# Mutations across a minibinder's interface with exodeoxyribonuclease V beta chain

The surface covered on the target, the exodeoxyribonuclease V beta chain of *Borrelia crocidurae* (possibly a single domain of it), ran from a largely nonpolar helical face, along exposed strand edges, to a hydrophobic patch bordered by lysines. An 82-residue minibinder spanned it with helices, loops and a short strand. All structures and binding outcomes here were predicted by computation, and none was measured in an experiment.

Target sequence: MLIQQKIEYFNSKLNTPMIQELLIKMIYNMLNKKINFIDTKLCEIQELQKEMEFLIKINTKIYKQMSLFKQYNRLDFMLNNGYIKGIIDLIFKINNKIYILDYKTNYLGENPKDYRLSHLTKKMKQENYDLQYKIYTLGIKKILFKNKEEYEKHFGGVIYLFTRAFQEDIQTQDQTQNGIYSTIPNFQEIELEQIYLQLKH

Starting binder: MSPLERVLRELLAAFLASHDGGSPGSIREAVVTLVNQAYDRLGASDFDDERRPFTEDDFDEDDVVPASNVSKEEFRRRVFGE

Modelled complex:
Amino acid sequence: MLIQQKIEYFNSKLNTPMIQELLIKMIYNMLNKKINFIDTKLCEIQELQKEMEFLIKINTKIYKQMSLFKQYNRLDFMLNNGYIKGIIDLIFKINNKIYILDYKTNYLGENPKDYRLSHLTKKMKQENYDLQYKIYTLGIKKILFKNKEEYEKHFGGVIYLFTRAFQEDIQTQDQTQNGIYSTIPNFQEIELEQIYLQLKH
Amino acid sequence: MSPLERVLRELLAAFLASHDGGSPGSIREAVVTLVNQAYDRLGASDFDDERRPFTEDDFDEDDVVPASNVSKEEFRRRVFGE
């Protein structure tokens, strides 16, 4: 059994110098990785909002569906009667574009191949993380953009960082983008009704 | 040792001390906490520092709102530098 699989929780019994070094190096490598999608490193971002909270007003039908989905979910939503409360890990601005970023600490495997874009794409669908980023994007869209033209001009997209990909055994070359999933959702698919229709399938 | 690595080591030590003898911390909690605190140490600027809990009144006028004392229009101005 790999040490990487065992570092899910910290307390005085599990906190060893070796685990501490693995965590520091993983986070350091992630912050220092040039992300091709934004052409910059996380440690160089200067304009941002950490843990941005937002609310979406919803009707009873959508609330019921979201409630059932939350029971199975890996999504960080708080669902109350009449609204969805979301917390986005990070939003940031680069070159007058807004990005949404989410950290996933899932263990996907011990090899670089387990963190390639094709594998991440399958994982995103398997875990319904596309639903998650659509809800996050809906929040940002409704808060920041007046119309489709502003959205297309000023929304840069969504980034999912699978943080375990930044351990030394997984990151072997500067050019690789292992552990980095990114997309720009279409404006039309980011509506509460469209997200609701996705839940039915 | 780079300055960023030194910052991360200090932040991890503080994170672990806050969990000593209490509830265990998770790797996700550690990652998010350390990165967020690193941004403060690196001098990044937050768009909004006036967060507040939502009330039921916030929903009567808009279908999506930030959890903040500032309006959506003011939040947009802070984000886009207008």
């Amino acid at each position: 059994m790999l040490i990487q699989q065992k570092i899910e929780y910290f307390n005085s019994k599990l906190n060893t110098p070796m685990i501490q070094e693995l965590l520091i190096k993983m986070i350091y490598n992630m912050l220092n990785k040039k992300i091709n999608f934004i052409d910059t490193k996380l440690c160089e971002i200067q304009e941002l909002q950490k843990e941005m909270e937002f609310l979406i007003k919803i009707n009873t039908k959508i609330y019921k569906q979201m409630s059932l989905f939350k029971q199975y979910n890996r999504l960080d939503f708080m669902l109350n009667n009449g609204y969805i409360k979301g917390i986005i890990d990070l939003i940031f601005k680069i070159n007058n574009k807004i990005y949404i970023l989410d950290y996933k600490t899932n263990y996907l495997g011990e090899n670089p191949k387990d963190y390639r874009l094709s594998h991440l794409t399958k994982k995103m669908k398997q875990e319904n993380y596309d639903l998650q980023y659509k809800i996050y994007t809906l929040g940002i869209k409704k808060i920041l953009f007046k119309n489709k033209e502003e959205y297309e001009k000023h929304f840069g997209g969504v980034i999912y960082l699978f943080t375990r990909a930044f351990q030394e055994d997984i990151q072997t070359q500067d050019q690789t983008q292992n552990g980095i999933y990114s997309t720009i959702p279409n404006f039309q698919e980011i509506e509460l009704e469209q997200i609701y229709l996705q839940l039915k399938h | 040792m780079s300055p960023l690595e030194r910052v991360l080591r200090e932040l991890l030590a503080a994170f672990l001390a806050s969990h000593d003898g209490g509830s265990p911390g998770s790797i996700r909690e550690a990652v998010v906490t350390l990165v967020n605190q690193a941004y403060d140490r690196l001098g990044a600027s937050d768009f909004d520092d006036e967060r507040r809990p939502f009330t039921e009144d916030d929903f009567d006028e808009d279908d999506v709102v930030p959890a903040s004392n500032v309006s959506k229009e003011e939040f947009r101005r802070r984000v886009f530098g207008e």

Each design was made by mutating the best binder so far, called the reference, and was compared with it.

## Helices and connecting loops

R9M+D48E+F80S underperformed the starting binder in silico by a wide margin. Originally, binder Arg9 formed a salt bridge with target Glu21, and the backbone of binder Asp48 hydrogen-bonded to target Gln49. Binder Phe80, in helix 4, lay against target Ile98, Leu144, Phe145 and His154. The mutant could not be placed reliably on the target. Losing the charge pair or the aromatic ring may have mattered, but neither was tested alone.

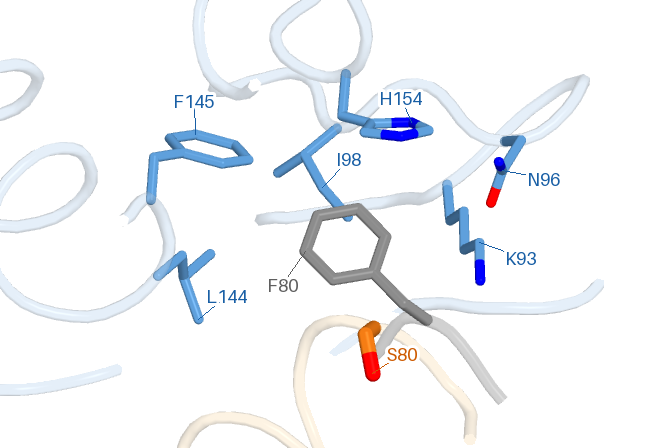
F80S is shown with the old side chain gray, the new one orange, and target residues including Ile98, Leu144 and Phe145 blue. Dashes in these pictures mark polar contacts in a single prediction; the text counts only contacts that most of the models share.

G25A+L34I+F59R was expected to be a stronger binder and became the reference. Like their predecessors, binder Ala25 made a backbone hydrogen bond with target Phe10, and binder Ile34 touched target Ile27. In helix 3, Arg59 gave up the phenylalanine's packing against target Leu55 and Lys57, but stayed against target Tyr83 and added a backbone hydrogen bond to it. The gain could not be assigned to any single mutation.

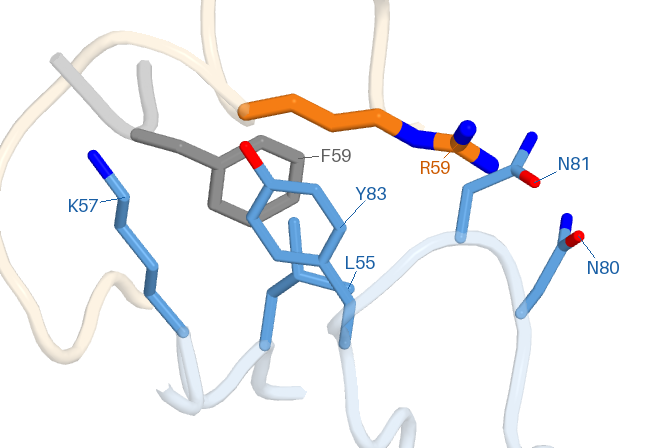
F59R is shown beside target Leu55, Lys57, Asn80 and Tyr83.

V35M made no appreciable difference to predicted binding. In binder helix 2, valine had touched target Leu31, and the longer methionine also reached target Ile27 and Tyr103. Binder Val31 meanwhile lost contact with target Ile27, so the packing may mostly have been redistributed.

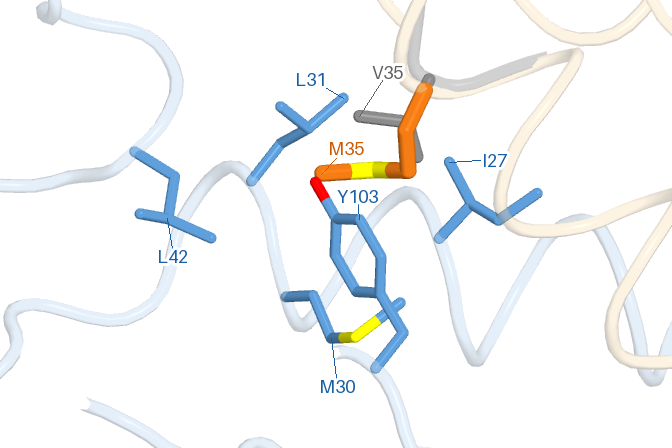
V35M is shown with target Ile27, Leu31 and Tyr103.

D62E was computed to be neutral. Both aspartate and glutamate at this binder loop position only grazed target Lys57, so lengthening the acidic side chain added no real interaction.

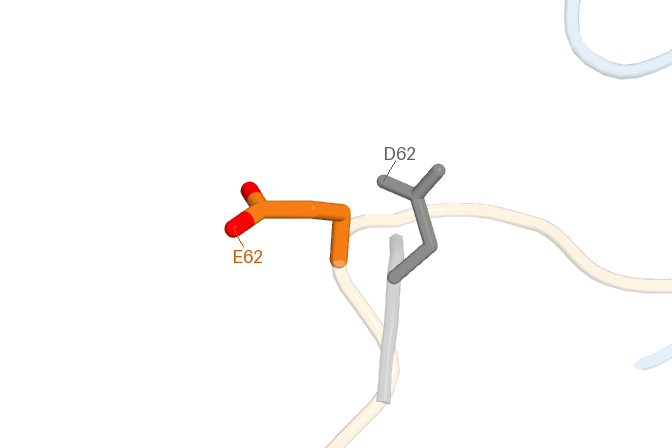
D62E is shown with no target residue near enough to draw.

D46V also performed on a par with the reference in silico. The binder's loop aspartate had only skirted target Leu48, Gln49 and Lys50 in this reference, and valine stayed at the margin of Leu48 and Gln49. There was apparently little to lose by removing the charge.

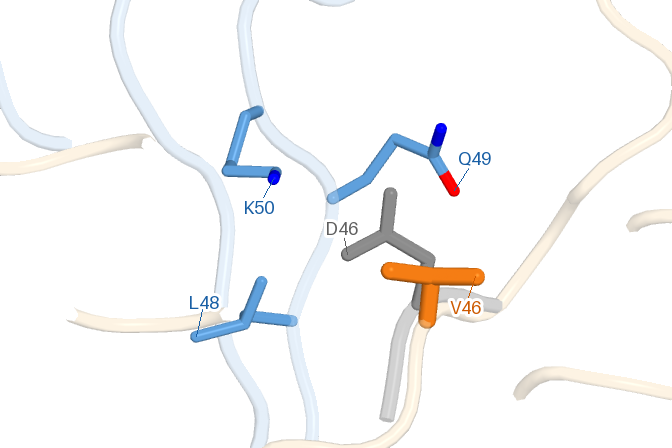
D46V is shown near target Leu48, Gln49 and Lys50.

## The face of helix 2

A30M+N36Y+Y39V was computed to be strongly unfavorable. Binder Met30 reached target Phe10, Leu14 and Leu23, where alanine had made almost no contact. Binder Tyr36 exchanged the asparagine's hydrogen bond to target Glu51 for one to the backbone of target Asp89. Binder Tyr39 had rested against target Leu42, Leu48 and Leu90 while hydrogen-bonding to the Leu42 backbone, whereas valine retained only Leu48. The binder shifted, perhaps because of the added bulk, the missing Tyr39, or both.

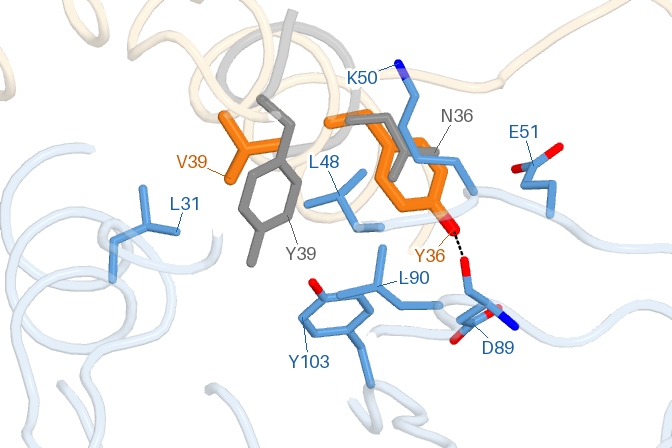
N36Y+Y39V is shown with target Leu48, Glu51, Asp89 and Leu90.

With D40I, predicted binding stayed about the same. Isoleucine removed the salt bridge between binder Asp40 and target Lys50, while binder Asp46 gained a hydrogen bond to that lysine's backbone. The bridge seemed either minor or readily compensated.

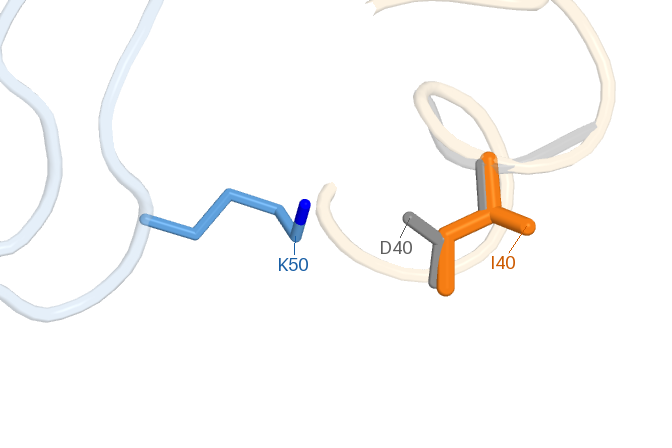
D40I is shown next to target Lys50.

Y39K was expected to be a weaker binder. The lysine hydrogen-bonded to the backbones of target Leu42, Cys43 and Ile45 and still touched Leu48, but lost the tyrosine's packing against Leu42 and Leu90. Binder Val31 and Val35 also lost packing. This suggested that extra polar bonds could not replace a broad ring among the target's leucines.

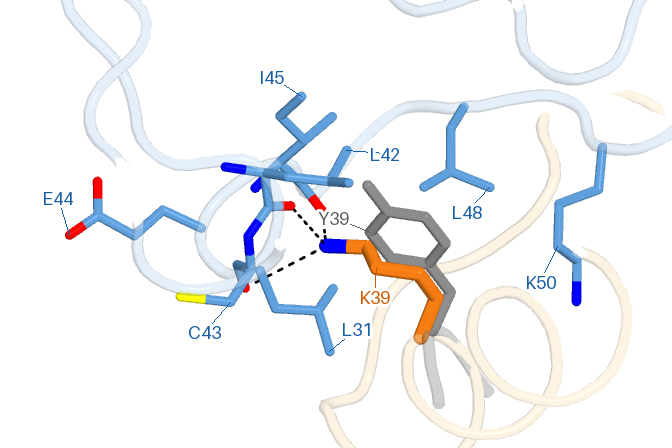
Y39K is shown with target Leu42, Cys43, Ile45 and Leu48.

## Helix 4 and the hydrophobic patch

R59I+F75Y+F80L roughly matched the reference in silico. Binder Ile59 lost the backbone hydrogen bond to target Tyr83 but added packing against target Leu55 and Lys57. Binder Tyr75 kept the phenylalanine's contacts with target Met52, Ile143 and Leu144 and hydrogen-bonded to Gln49. Binder Leu80 touched only target Phe145, covering less than the ring had. Gains and losses may have cancelled.

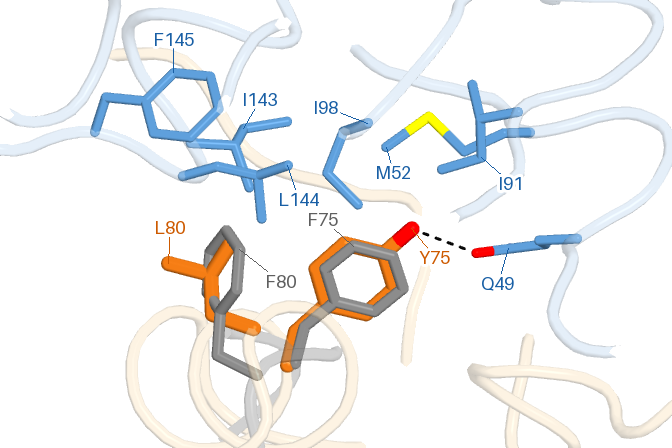
F75Y+F80L is shown with target Gln49, Met52, Leu144 and Phe145.

F80W was computed to be neither favorable nor unfavorable. Tryptophan kept contact with target Ile98, Phe145 and His154, extended to Lys93 and Asn96, and traded packing against Leu144 for a hydrogen bond to its backbone. The patch appeared to accept a larger ring without rewarding it.

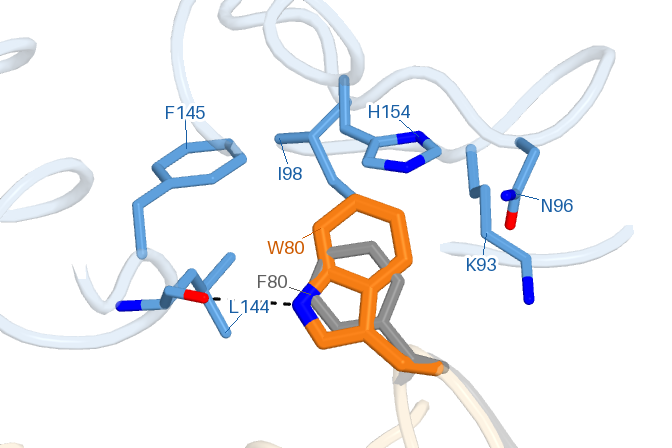
F80W is shown among target Lys93, Asn96, Ile98, Phe145 and His154.

## The central loop and neighboring helices

F47V left expected binding essentially unchanged. Binder Phe47 had spread from the central loop over target Glu47, Leu48, Gln49, Ile91, Phe92 and Lys93. Valine kept only the packing against Gln49 and the backbone hydrogen bond with Leu48. The loop may therefore have depended more on its main chain than on this ring.

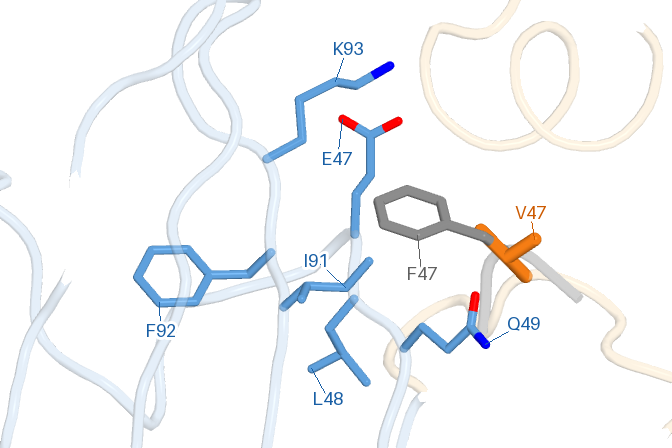
F47V is shown with target Leu48, Gln49, Phe92 and Lys93.

V31F neither outperformed nor underperformed the reference in silico. In binder helix 2, valine had touched target Ile27 and Tyr103, and phenylalanine added Leu23, Met26, Met30, Thr105 and Thr163. However, binder Leu8 and Val35 both lost contact with target Leu31, possibly offsetting the new packing.

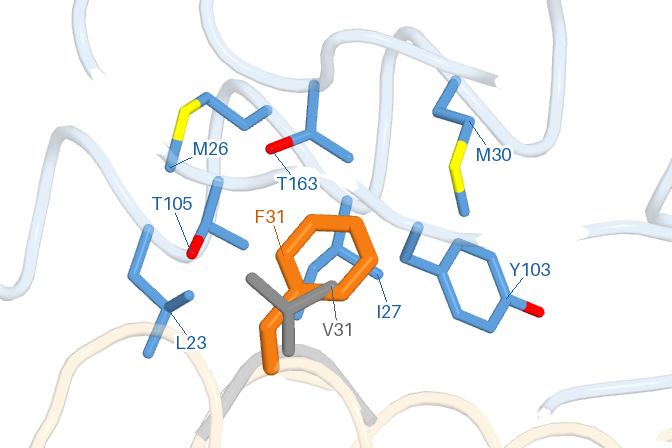
V31F is shown among target Leu23, Met26, Ile27, Met30 and Tyr103.

F47K+D62E+K72E was predicted to bind about as well as the reference. Binder Lys47 and Glu62 had no stable target partners. Binder Glu72 lost the lysine's hydrogen bond to the backbone of target Lys142 and scarcely reached target Ile143. The binder shifted, and its Ser45, Asp48 and Arg51 lost hydrogen bonds too. The contacts did not explain why so much was tolerated.

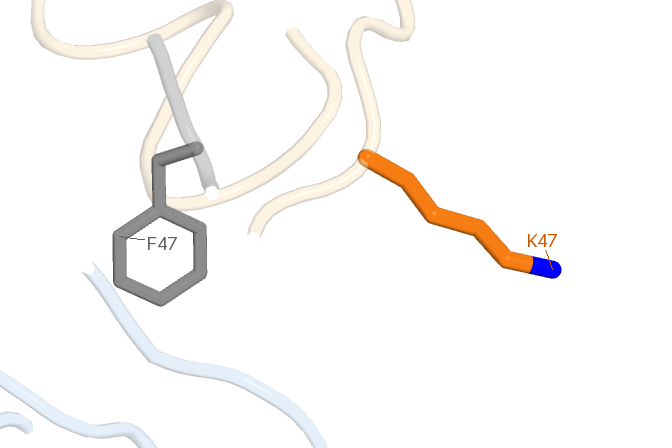
F47K is shown with the old binder overlaid on the new pose and no target residue near enough to draw.

L16I+Y39D+L42P was expected to be a much weaker binder. It adopted a different pose, with binder residue 16 moving from target Asn15 and Gln20 to target Leu48 and Leu90, where binder Tyr39 had sat. Binder Asp39 only brushed target Leu14 and Asn15, and binder Pro42 lost the leucine's contact with target Cys43. A charge facing leucines and a proline within a helix were both plausible causes.

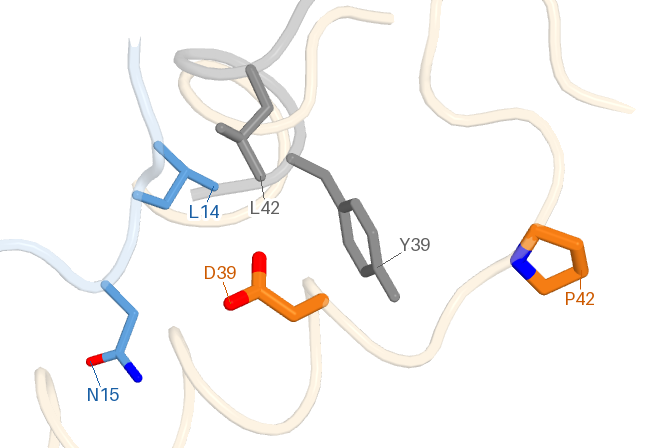
Y39D+L42P is shown near target Leu14 and Asn15, with the old binder overlaid on the new pose.

## The paired strand and flanking contacts

P66I outperformed the reference in silico and replaced it. Both proline and isoleucine touched target Ile143 from the binder's short strand. Elsewhere, binder Arg59 gained a hydrogen bond to target Asn80, while binder Val64 and Ala67 lost some packing. The contacts offered no clear explanation, although a β-branched residue generally suits a strand better than proline does.

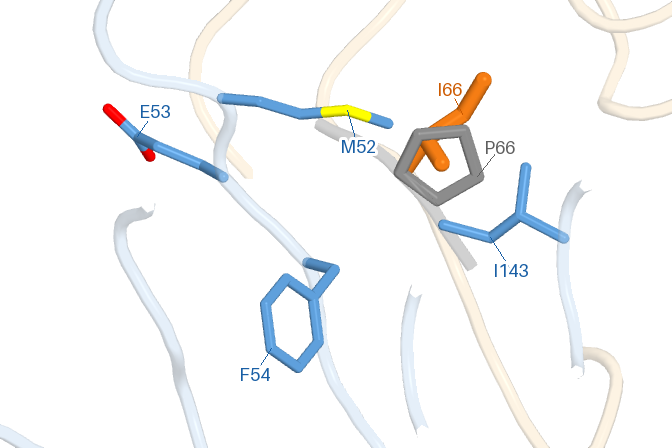
P66I is shown with target Met52, Glu53, Phe54 and Ile143.

R9K+F54D+R76M was computed to be highly unfavorable. Binder Lys9 still touched target Ile24 but lacked the salt bridge to target Glu21. Binder Phe54, in a loop, had lain against target Glu53, Phe54, Leu55 and Lys85. Binder Arg76 had paired with target Glu150 and held target Leu144 through packing and a hydrogen bond to its backbone. Neither Asp54 nor Met76 kept a stable contact, and the binder shifted. Any of these losses could have contributed.

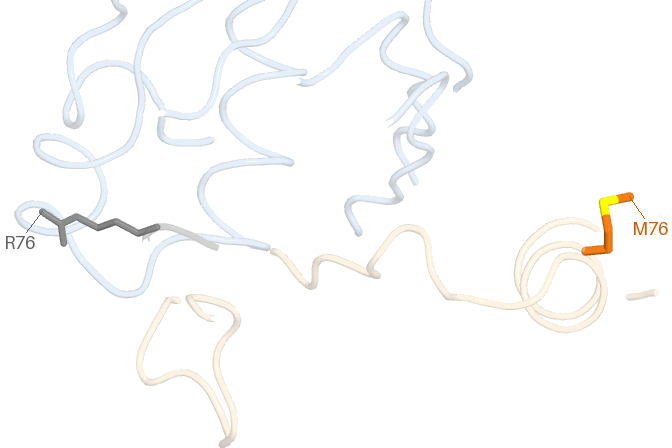
R76M is shown with the old binder overlaid on the new pose and no target residue within drawing range.

## The whole interface

The best design carried G25A+L34I+F59R+P66I. It was expected to be a stronger binder than the starting sequence, and its interface was predicted with confidence.

Final binder: MSPLERVLRELLAAFLASHDGGSPASIREAVVTIVNQAYDRLGASDFDDERRPFTEDDRDEDDVVIASNVSKEEFRRRVFGE

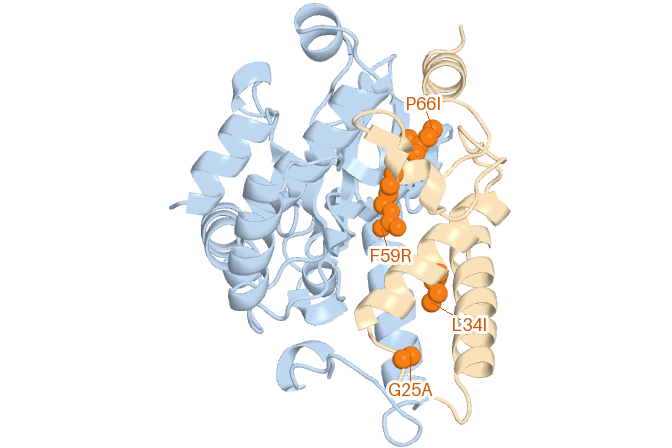
The final complex is shown with the target pale blue, the binder pale orange, and side chains that differ from the start as orange spheres.

The predictions favored nonpolar side chains on the target's hydrophobic surfaces, together with backbone pairing along its strand edges. The clearest side-chain preferences were tyrosine at binder position 39, whose ring met the target's leucines while its hydroxyl reached the backbone, and strand-compatible isoleucine at 66. Ala25, Ile34 and Arg59 were supported only as a group. In the final model, binder Leu4, Leu8, Leu12, Val31 and Val35 covered the helical face, and binder Phe75, Val79 and Phe80 covered the hydrophobic patch. The backbones of binder Asp63, Val65 and Ala67 paired with a target strand.

The predictions also favored keeping binder Arg9, Phe54, Arg76 and a sizable hydrophobic residue at 80, although the losses there came only from combined mutations. Binder positions 40, 46, 47 and 62 tolerated the substitutions tried, and extra bulk at 31, 35 or 80 brought no computed benefit. The changes to avoid were replacing Tyr39 with a small or charged residue and, less certainly, putting proline into helix 2 or removing salt bridges and aromatic packing together.